The starting design is a 91-residue minibinder against a 2OG-Fe(II) oxygenase from an Alphaproteobacteria bacterium. All structures and outcomes described here are model predictions, not experimental findings.

Target sequence: MTASQTISHPLFADRLAAVDDVLDPRSFEQVRTEIEALVITERSYLPAHKKGGTVAYSTLRAKALSIIALYQGDHLRRIAEELIGARLHPTPLHDESSCSVLFYEKPGDHIGWHYDHNFYRGRHFTLLIPIVNQGMDGGLSAARLQAKIGGRETEIATPPNRLILFEGAEVVHKVTPIAAGERRVIWSMTYCTDPRNSAAQGIARRVKDTAFFGLRALWT

Starting binder sequence: GYVELRLALDDDNVTEELERDLLELVALVYRDLATRDNFEFVMGPVDVELDEDKQRIAILRDSDSGIYYIVIRIKDEEASPRMRELIRKLQ

This is the structural model for those sequences.
Amino acid sequence: MTASQTISHPLFADRLAAVDDVLDPRSFEQVRTEIEALVITERSYLPAHKKGGTVAYSTLRAKALSIIALYQGDHLRRIAEELIGARLHPTPLHDESSCSVLFYEKPGDHIGWHYDHNFYRGRHFTLLIPIVNQGMDGGLSAARLQAKIGGRETEIATPPNRLILFEGAEVVHKVTPIAAGERRVIWSMTYCTDPRNSAAQGIARRVKDTAFFGLRALWT
Amino acid sequence: GYVELRLALDDDNVTEELERDLLELVALVYRDLATRDNFEFVMGPVDVELDEDKQRIAILRDSDSGIYYIVIRIKDEEASPRMRELIRKLQ
């Protein structure tokens, strides 16, 4: 046991929690190998507001079966359920943000302060597992996850194989710029307590997915 | 100058025609303008601070009502005739 974050921290009750070394080493290495191969060949950059890259769910579904099996399986979902105290479902699979890979490789890659949008009737959560986070000195990269919790800026370390769970529609957060020679690759998954949505919510989601994943997202 | 759409998405007003027209407009704006240095995509609350010097697609949520607003802001000289027609239809 490497961290005290197996239960929700009081300041992060049902909004942010973390668990170190969430996957056994063999499983983690298998996931890392699969994601690294995809980042080489399948990545695209978000053009509208950000410097950084992504591999969308539709690509993962086609080419990353073990990652999809873990996302749709029980293990990670039950860990998340224990942390928040509620039943969870993967977000609907036509949502390109449902399970994706985010990466930072060019100096200055970052994401500014933002909320995730919840396009569903229930609560919506993001579950991150860092795959690579390498700074120049052997530590973590300069690309730091920061969030505002109770009006206070909090930095959350993203070492490889740490599960980080947060309610992104309620917690404004950012990733600071990565420096030259550094690399950060994050496996992102989302879950919700009620995956139903209205027609208006569905349209809003499709507009968002186009900005993040390109015109193919409009064909849901 | 700028041309701007600010569309409230309400389940009572969402029709197949509105959805088709909105998504066409979004696709055109993305295709033609998303790579511009002065273009941004914004998601946030309805009171988020927005840069007057930028073109954008924004999705704004009023947490009190739960209503979403789609905001599309384009420089006049960069809006194609079809974009203008769709903005007029959607207002």

The binder lies against a largely helical stretch of the target, from Ala199 to Leu218. Binder Leu9, Asp11 and Val14 form loop contacts around target Ala200. Along the binder's first helix, Glu19 makes a salt bridge with target Arg206, while Leu23, Val26 and Tyr30 cover target Val207, Thr210 and Ala211. From the binder's strands, Phe41, Met43 and Ile59 surround target Lys208, and Met43, Pro45 and Tyr68 reach a target loop spanning Tyr115 to Phe119. This design is the first reference, and a mutant replaces the reference only by improving on it.

## Mutant 1: Leu9 and Glu19

The edits are leucine 9 to phenylalanine and glutamate 19 to leucine. Leu9 rests on target Ala200, Ile203 and Ala204, while Glu19 touches Ile203 and pairs with Arg206. Together the edits are predicted to weaken binding. Phe9 loses target Ala204, and Leu19 keeps Ile203 but cannot form the salt bridge. Either loss could be responsible.

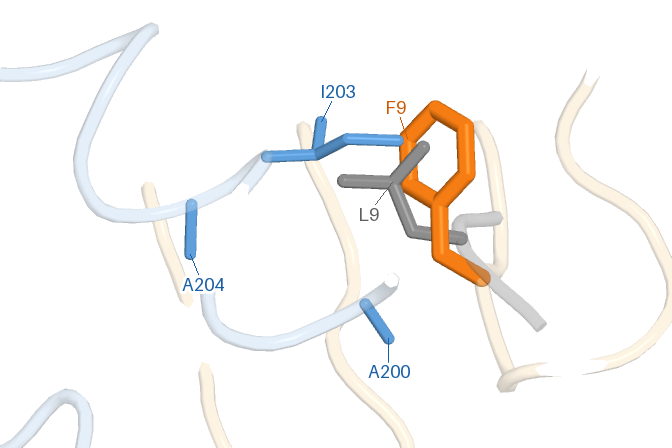
Leucine 9 to phenylalanine beside target Ala200, Ile203 and Ala204, with the old side chain gray, the new one orange and target residues blue. These views use one predicted model apiece and draw its polar contacts as dashes; the text follows the consensus of the predictions, so the two can differ.

## Mutant 2: Glu19 and Leu23

Glutamate 19 to leucine is now combined with leucine 23 to tyrosine. In the binder helix, Glu19 pairs with target Arg206, and Leu23 lies against Arg206 and Val207. The predicted change in binding is a decrease. Tyr23 reaches target Leu218, but the salt bridge disappears, as do the hydrogen bonds from binder Asp11 to target Ser198 and Ala200. The added packing apparently does not repay these polar losses.

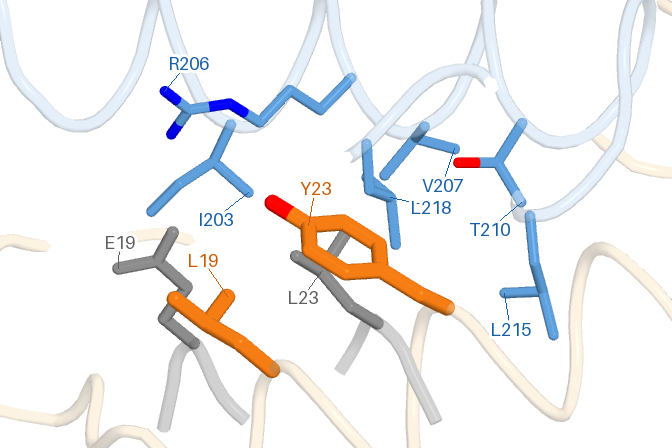
Leucine 23 to tyrosine and glutamate 19 to leucine, with target Ile203, Arg206, Val207 and Leu218.

## Mutant 3: Val14

Valine 14 to alanine trims a loop residue that touches target Ala200 and Ile203. The edit leaves the modelled hold on the target about as it was and is not kept. Ala14 trades target Ile203 for Ala199, which suggests that the branched side chain contributes little here.

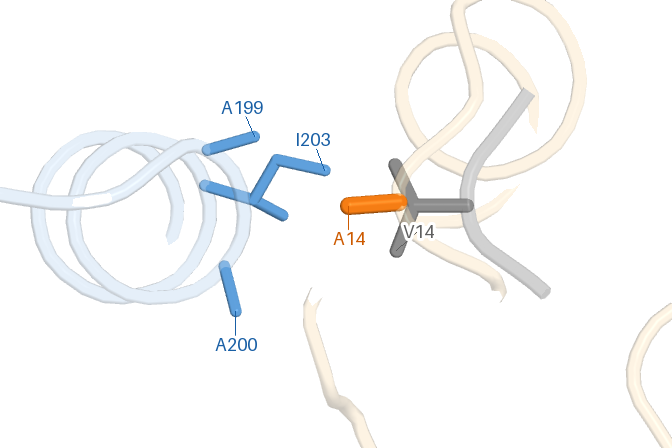
Valine 14 to alanine near target Ala199, Ala200 and Ile203.

## Mutant 4: Tyr68

Tyrosine 68 to phenylalanine removes a hydroxyl from the fourth strand. Tyr68 hydrogen-bonds to the backbone of target Asn118 and contacts Phe119, Gln201 and Ala204. The model predicts improved binding, and this mutant becomes the reference. Phe68 gives up the hydrogen bond and target Gln201, keeps Phe119 and Ala204, and gains His117. With no hydroxyl to satisfy, the ring may settle better between the target's loop and helix.

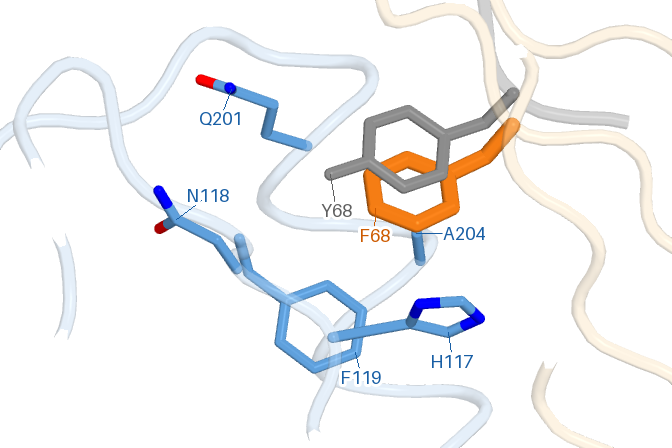
Tyrosine 68 to phenylalanine among target His117, Asn118, Phe119, Gln201 and Ala204.

## Mutant 5: Leu9

Leucine 9 to phenylalanine is made alone, in a reference where Leu9 sits on target Ile203 and Ala204. The edit is predicted to weaken binding greatly. Phe9 touches target Ala200 in place of Ala204, and binder Phe68 loses target His117. The ring probably fits poorly where leucine sat and may disturb the neighbouring packing.

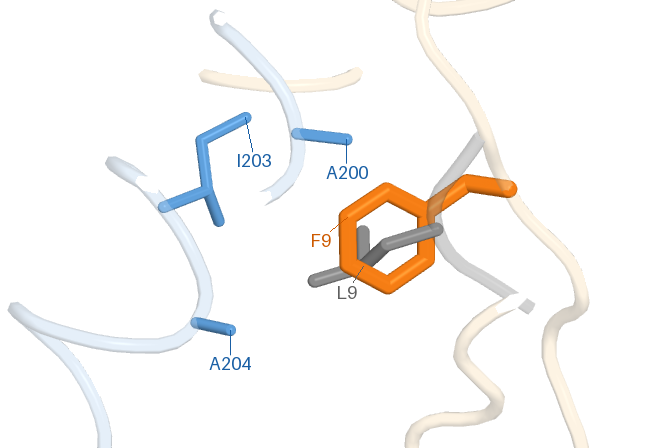
Leucine 9 to phenylalanine against target Ala200, Ile203 and Ala204.

## Mutant 6: Asp10 and Met43

The edits are aspartate 10 to threonine and methionine 43 to glutamate. Asp10, in the loop, only grazes target Ala200, whereas Met43, on the second strand, contacts His117, Lys208 and Phe212. Computed binding increases, and both edits join Phe68 in the reference. Thr10 remains peripheral. Glu43 loses target Phe212 but still lies along His117 and Lys208, now forming a salt bridge with the lysine. That charge pair is a plausible source of the gain, although neither edit is tested alone.

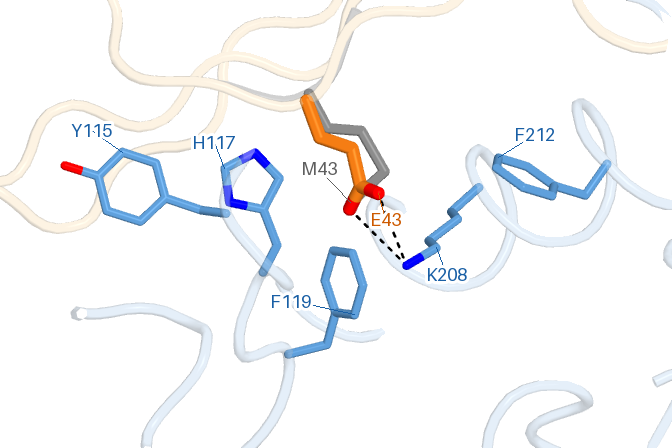
Methionine 43 to glutamate, with target His117, Lys208 and Phe212.

## Mutant 7: Leu9

Leucine 9 to phenylalanine is applied to the new reference, where Leu9 still meets target Ile203 and Ala204. The predicted hold is far looser. Phe9 retains only Ile203, and binder Phe68 loses target Phe119. Phenylalanine at position 9 misses target Ala204 in all three backgrounds, pointing to a mismatch of shape.

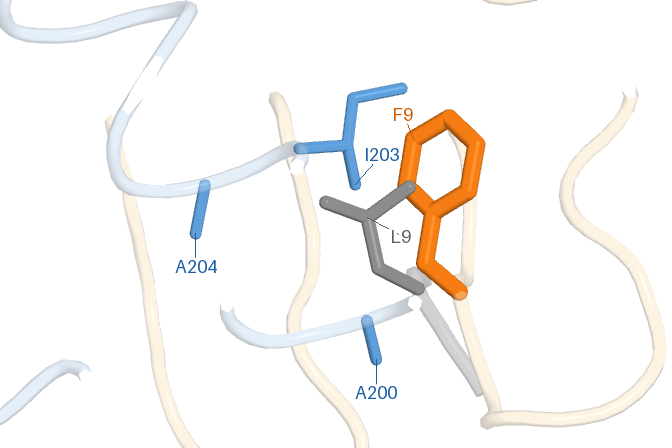
Leucine 9 to phenylalanine alongside target Ala200, Ile203 and Ala204.

## Mutant 8: Tyr30 and Ala34

Tyrosine 30 to methionine accompanies alanine 34 to glycine. Tyr30, in the helix, rests on target Ala211, and Ala34, in a loop, skims target Pro47 and Ala48. The model indicates impaired binding. Met30 keeps the Ala211 contact, and Gly34 stays marginally in touch with target Pro47. The contacts explain little, though losing the ring or loosening the loop could each carry a cost.

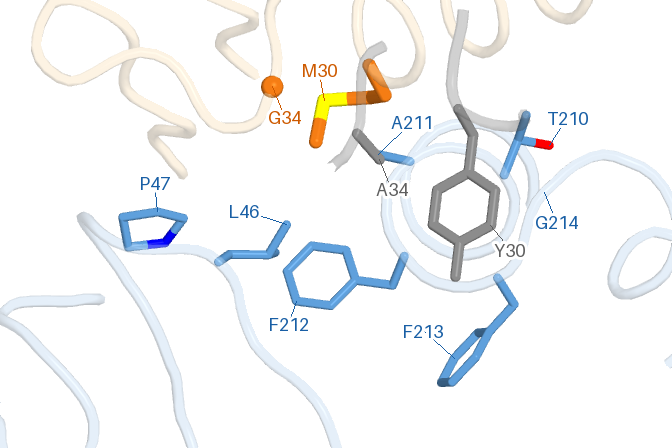
Tyrosine 30 to methionine and alanine 34 to glycine near target Pro47, Ala211 and Phe212.

## Mutant 9: Ala34 and Glu43

The edits are alanine 34 to methionine and glutamate 43 to phenylalanine. Ala34 brushes target Pro47 and Ala48, while Glu43 touches target His117 and pairs with Lys208. The combination is expected to weaken binding. Met34 finds no lasting contact, and Phe43 lies on target His117 and Phe119, leaving Lys208. Binder Arg61 gains contacts along the target loop, but binder Gly44 and Ile59 lose their backbone hydrogen bonds to target His117. The lost salt bridge and hydrogen bonds probably outweigh the gains.

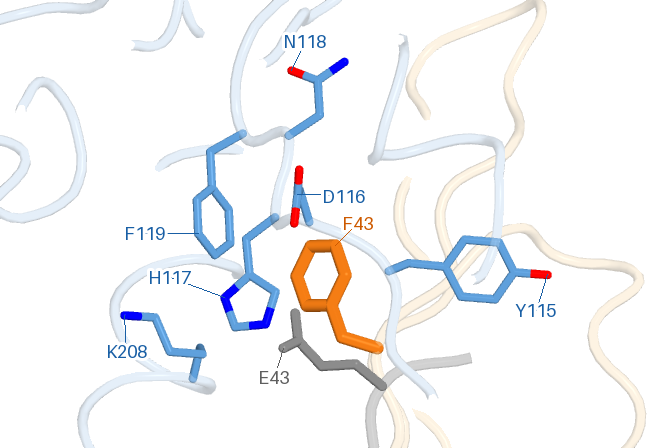
Glutamate 43 to phenylalanine beside target His117, Phe119 and Lys208.

## Mutant 10: Arg61

Arginine 61 to lysine alters a third-strand residue that scarcely reaches target His117. There is essentially no change in predicted binding, so arginine stays. Lys61 lightly touches target His117 and Asn118, and binder Glu43 gains a hydrogen bond to the His117 backbone. This edge position seems to accept either positive side chain.

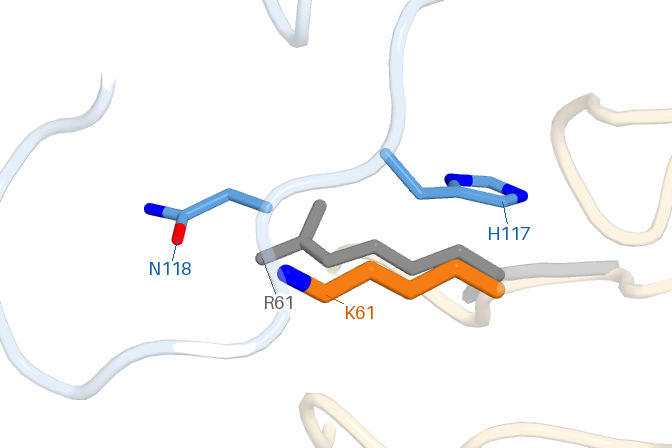
Arginine 61 to lysine near target His117 and Asn118.

## Mutant 11: Glu40

Glutamate 40 to leucine changes a second-strand residue in glancing contact with target Ala48. The edit leaves the modelled hold looser. Leu40 has no stable partner on the target. Contacts shift elsewhere, including loss of the hydrogen bond from binder Asp11 to target Ala200, but they offer no clear explanation.

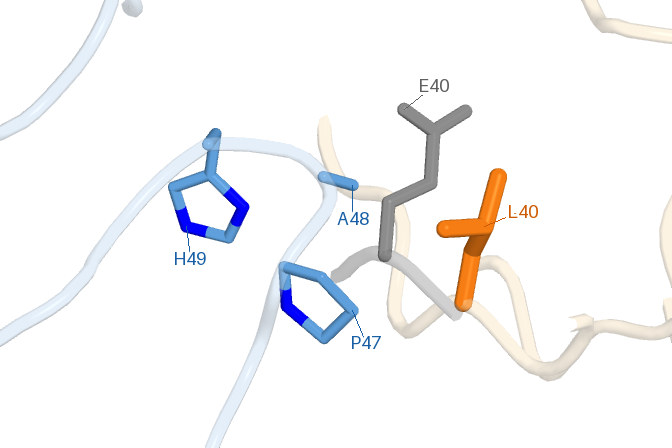
Glutamate 40 to leucine, with target Pro47, Ala48 and His49.

## Mutant 12: Glu43 and Leu60

Glutamate 43 to aspartate is paired with leucine 60 to valine. Glu43 lies against target His117 and its salt-bridge partner Lys208, while Leu60, on the third strand, just reaches His117. The model returns impaired binding. Asp43 keeps the salt bridge but no longer packs along the lysine, and Val60 makes no persistent contact. The shorter acid may be responsible, but this mutant cannot separate the edits.

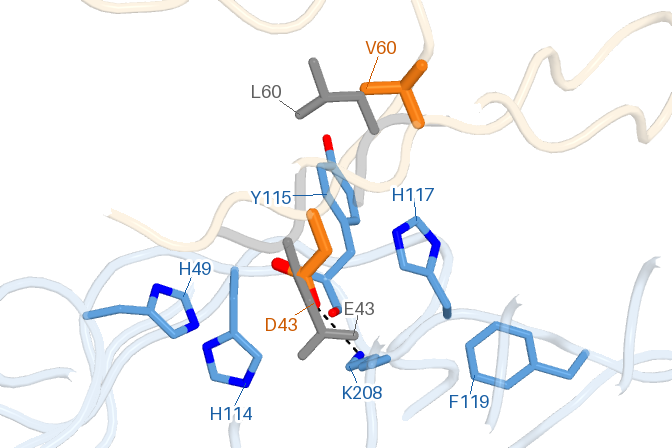
Glutamate 43 to aspartate and leucine 60 to valine near target His117 and Lys208.

## Mutant 13: Tyr30

Tyrosine 30 to leucine puts a branched side chain in place of the ring that rests on target Ala211. The edit is predicted to weaken binding. Leu30 keeps Ala211 and adds target Thr210 and Leu215, so lost contacts do not account for the result.

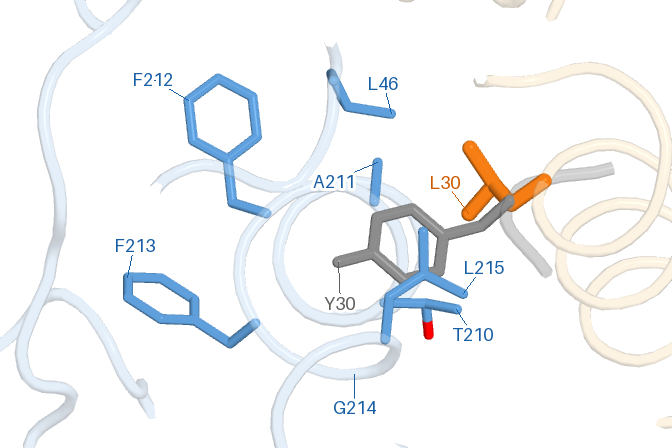
Tyrosine 30 to leucine beside target Thr210, Ala211 and Leu215.

## Mutant 14: Glu43

Glutamate 43 to aspartate is now made alone, shortening the side chain that meets target His117 and Lys208. The computed change in binding is a decrease. Asp43 preserves the salt bridge and adds a hydrogen bond to target His117, yet again loses the packing against Lys208. Charge alone appears insufficient, and glutamate's extra methylene probably lets it lie along the lysine while pairing with it.

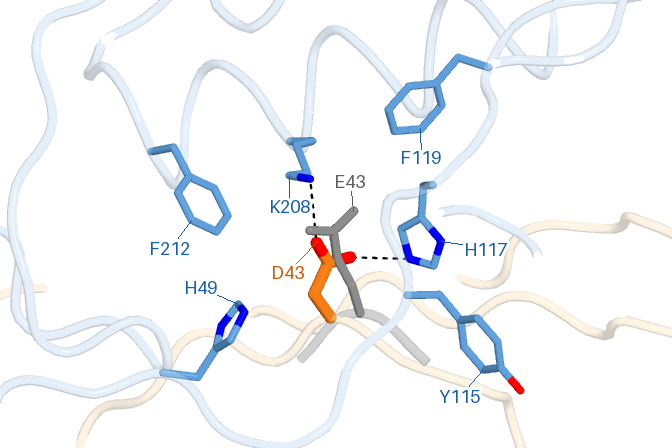
Glutamate 43 to aspartate, with target His117, Lys208 and Phe212.

## Mutant 15: Tyr30

Tyrosine 30 to arginine brings a positive charge to the position over target Ala211. The predicted hold becomes looser. Arg30 hydrogen-bonds to the backbone of target Ala211 and Phe212 and reaches Phe213 and Gly214. Meanwhile, binder Val26, Phe41 and Gly44 lose contacts with target Val207, Lys208 and His117, respectively. The local gains may come at the expense of the central interface.

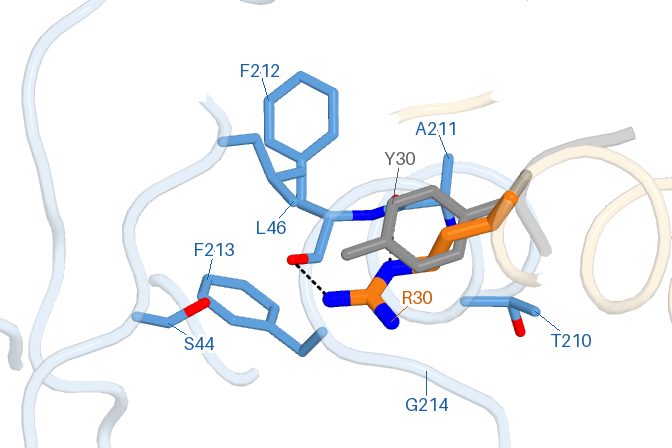
Tyrosine 30 to arginine near target Ala211, Phe212, Phe213 and Gly214.

## Mutant 16: Tyr30

Tyrosine 30 to isoleucine places a beta-branched residue where the ring meets target Ala211. The model predicts impaired binding. Ile30 touches target Ala211, Gly214 and Leu215, while binder Val26 loses target Val207. The binder helix may sit less well with this shape of side chain.

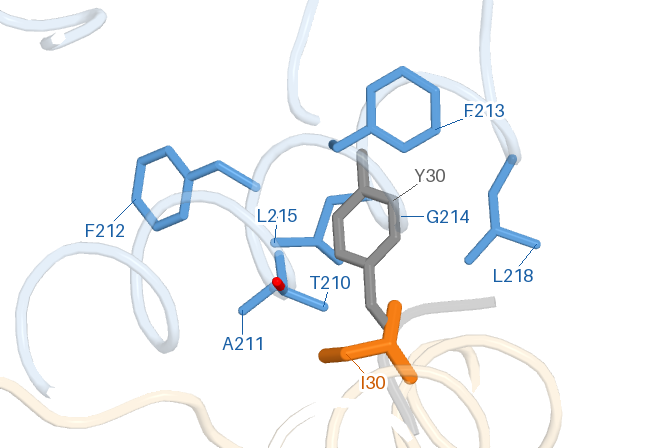
Tyrosine 30 to isoleucine beside target Ala211, Gly214 and Leu215.

## Mutant 17: Asp11

Aspartate 11 to tryptophan replaces a loop residue that hydrogen-bonds to the backbone of target Ala200. The edit weakens computed binding. Trp11 makes no sustained contact with the target. Aspartate suits the exposed backbone amides at the start of a helix, and it probably caps the target helix in a way that tryptophan cannot.

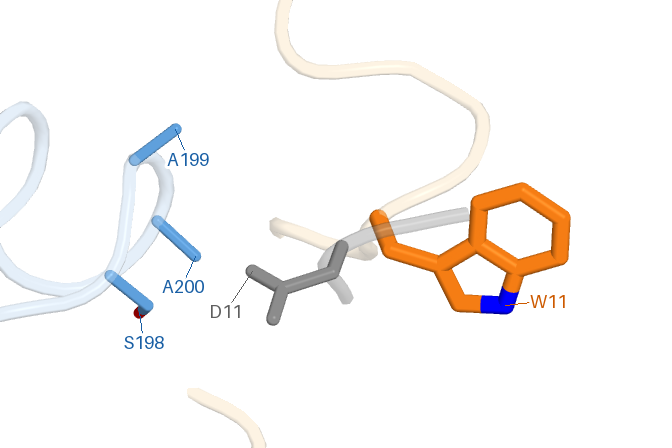
Aspartate 11 to tryptophan near target Ser198, Ala199 and Ala200.

## Mutant 18: Tyr30

Tyrosine 30 to phenylalanine removes only the hydroxyl from the ring on target Ala211. Predicted binding decreases. Phe30 keeps Ala211 and adds target Ala48, while binder Asp11 loses its hydrogen bond to target Ala200. The hydroxyl seems to matter, although the local contacts do not show why.

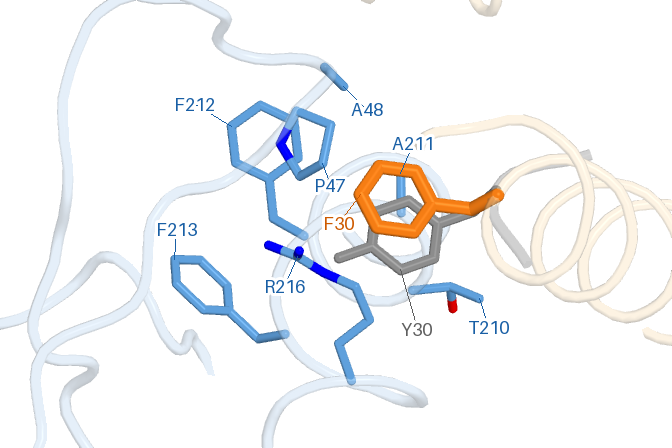
Tyrosine 30 to phenylalanine, with target Ala48, Ala211 and Phe212.

## The resulting design

The best design is mutant 6, which carries aspartate 10 to threonine, methionine 43 to glutamate and tyrosine 68 to phenylalanine. It is predicted to bind far better than the starting design, and its interface is modelled with confidence.

Final binder sequence: GYVELRLALTDDNVTEELERDLLELVALVYRDLATRDNFEFVEGPVDVELDEDKQRIAILRDSDSGIFYIVIRIKDEEASPRMRELIRKLQ

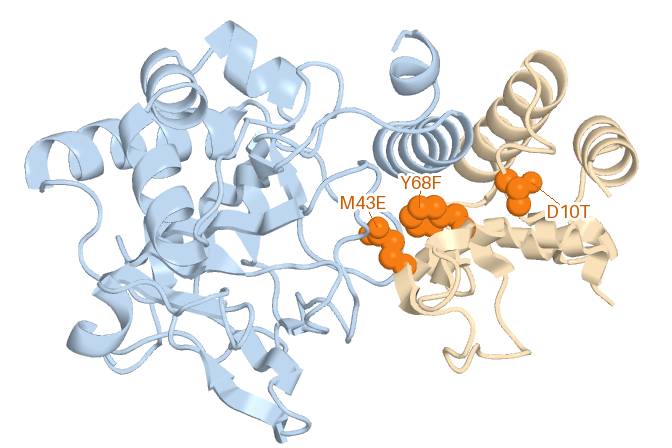
The whole final complex, with the target pale blue, the binder pale orange and side chains that differ from the start as orange spheres.

## What the target favors

The predictions favor a hydrophobic binder face over target Ile203, Ala204, Val207 and Ala211, supplied by Leu9, Leu22, Leu23, Val26, Tyr30, Phe41, Ile59, Phe68 and Ile70. Where tested, shape matters. Position 9 prefers leucine to phenylalanine, position 68 prefers phenylalanine to tyrosine, and position 30 prefers tyrosine to every alternative tried.

Polar contacts frame this face. Binder position 43 does best with glutamate, an acid long enough both to pack against target Lys208 and to pair with it. The predictions also favor keeping binder Asp11 at the start of the target helix. Less directly, they support keeping the salt bridge from binder Glu19 to target Arg206 and the backbone hydrogen bonds from binder Gly44 and Ile59 to target His117.

Alanine at binder position 14 and lysine at 61 are tolerated. The predictions argue against trading the binder's acids at 11, 19, 40 or 43 for hydrophobic residues, although the evidence at 19 and 43 comes from paired edits. Extra contacts alone are a poor guide, since several replacements at position 30 touch more of the target and still lower predicted binding.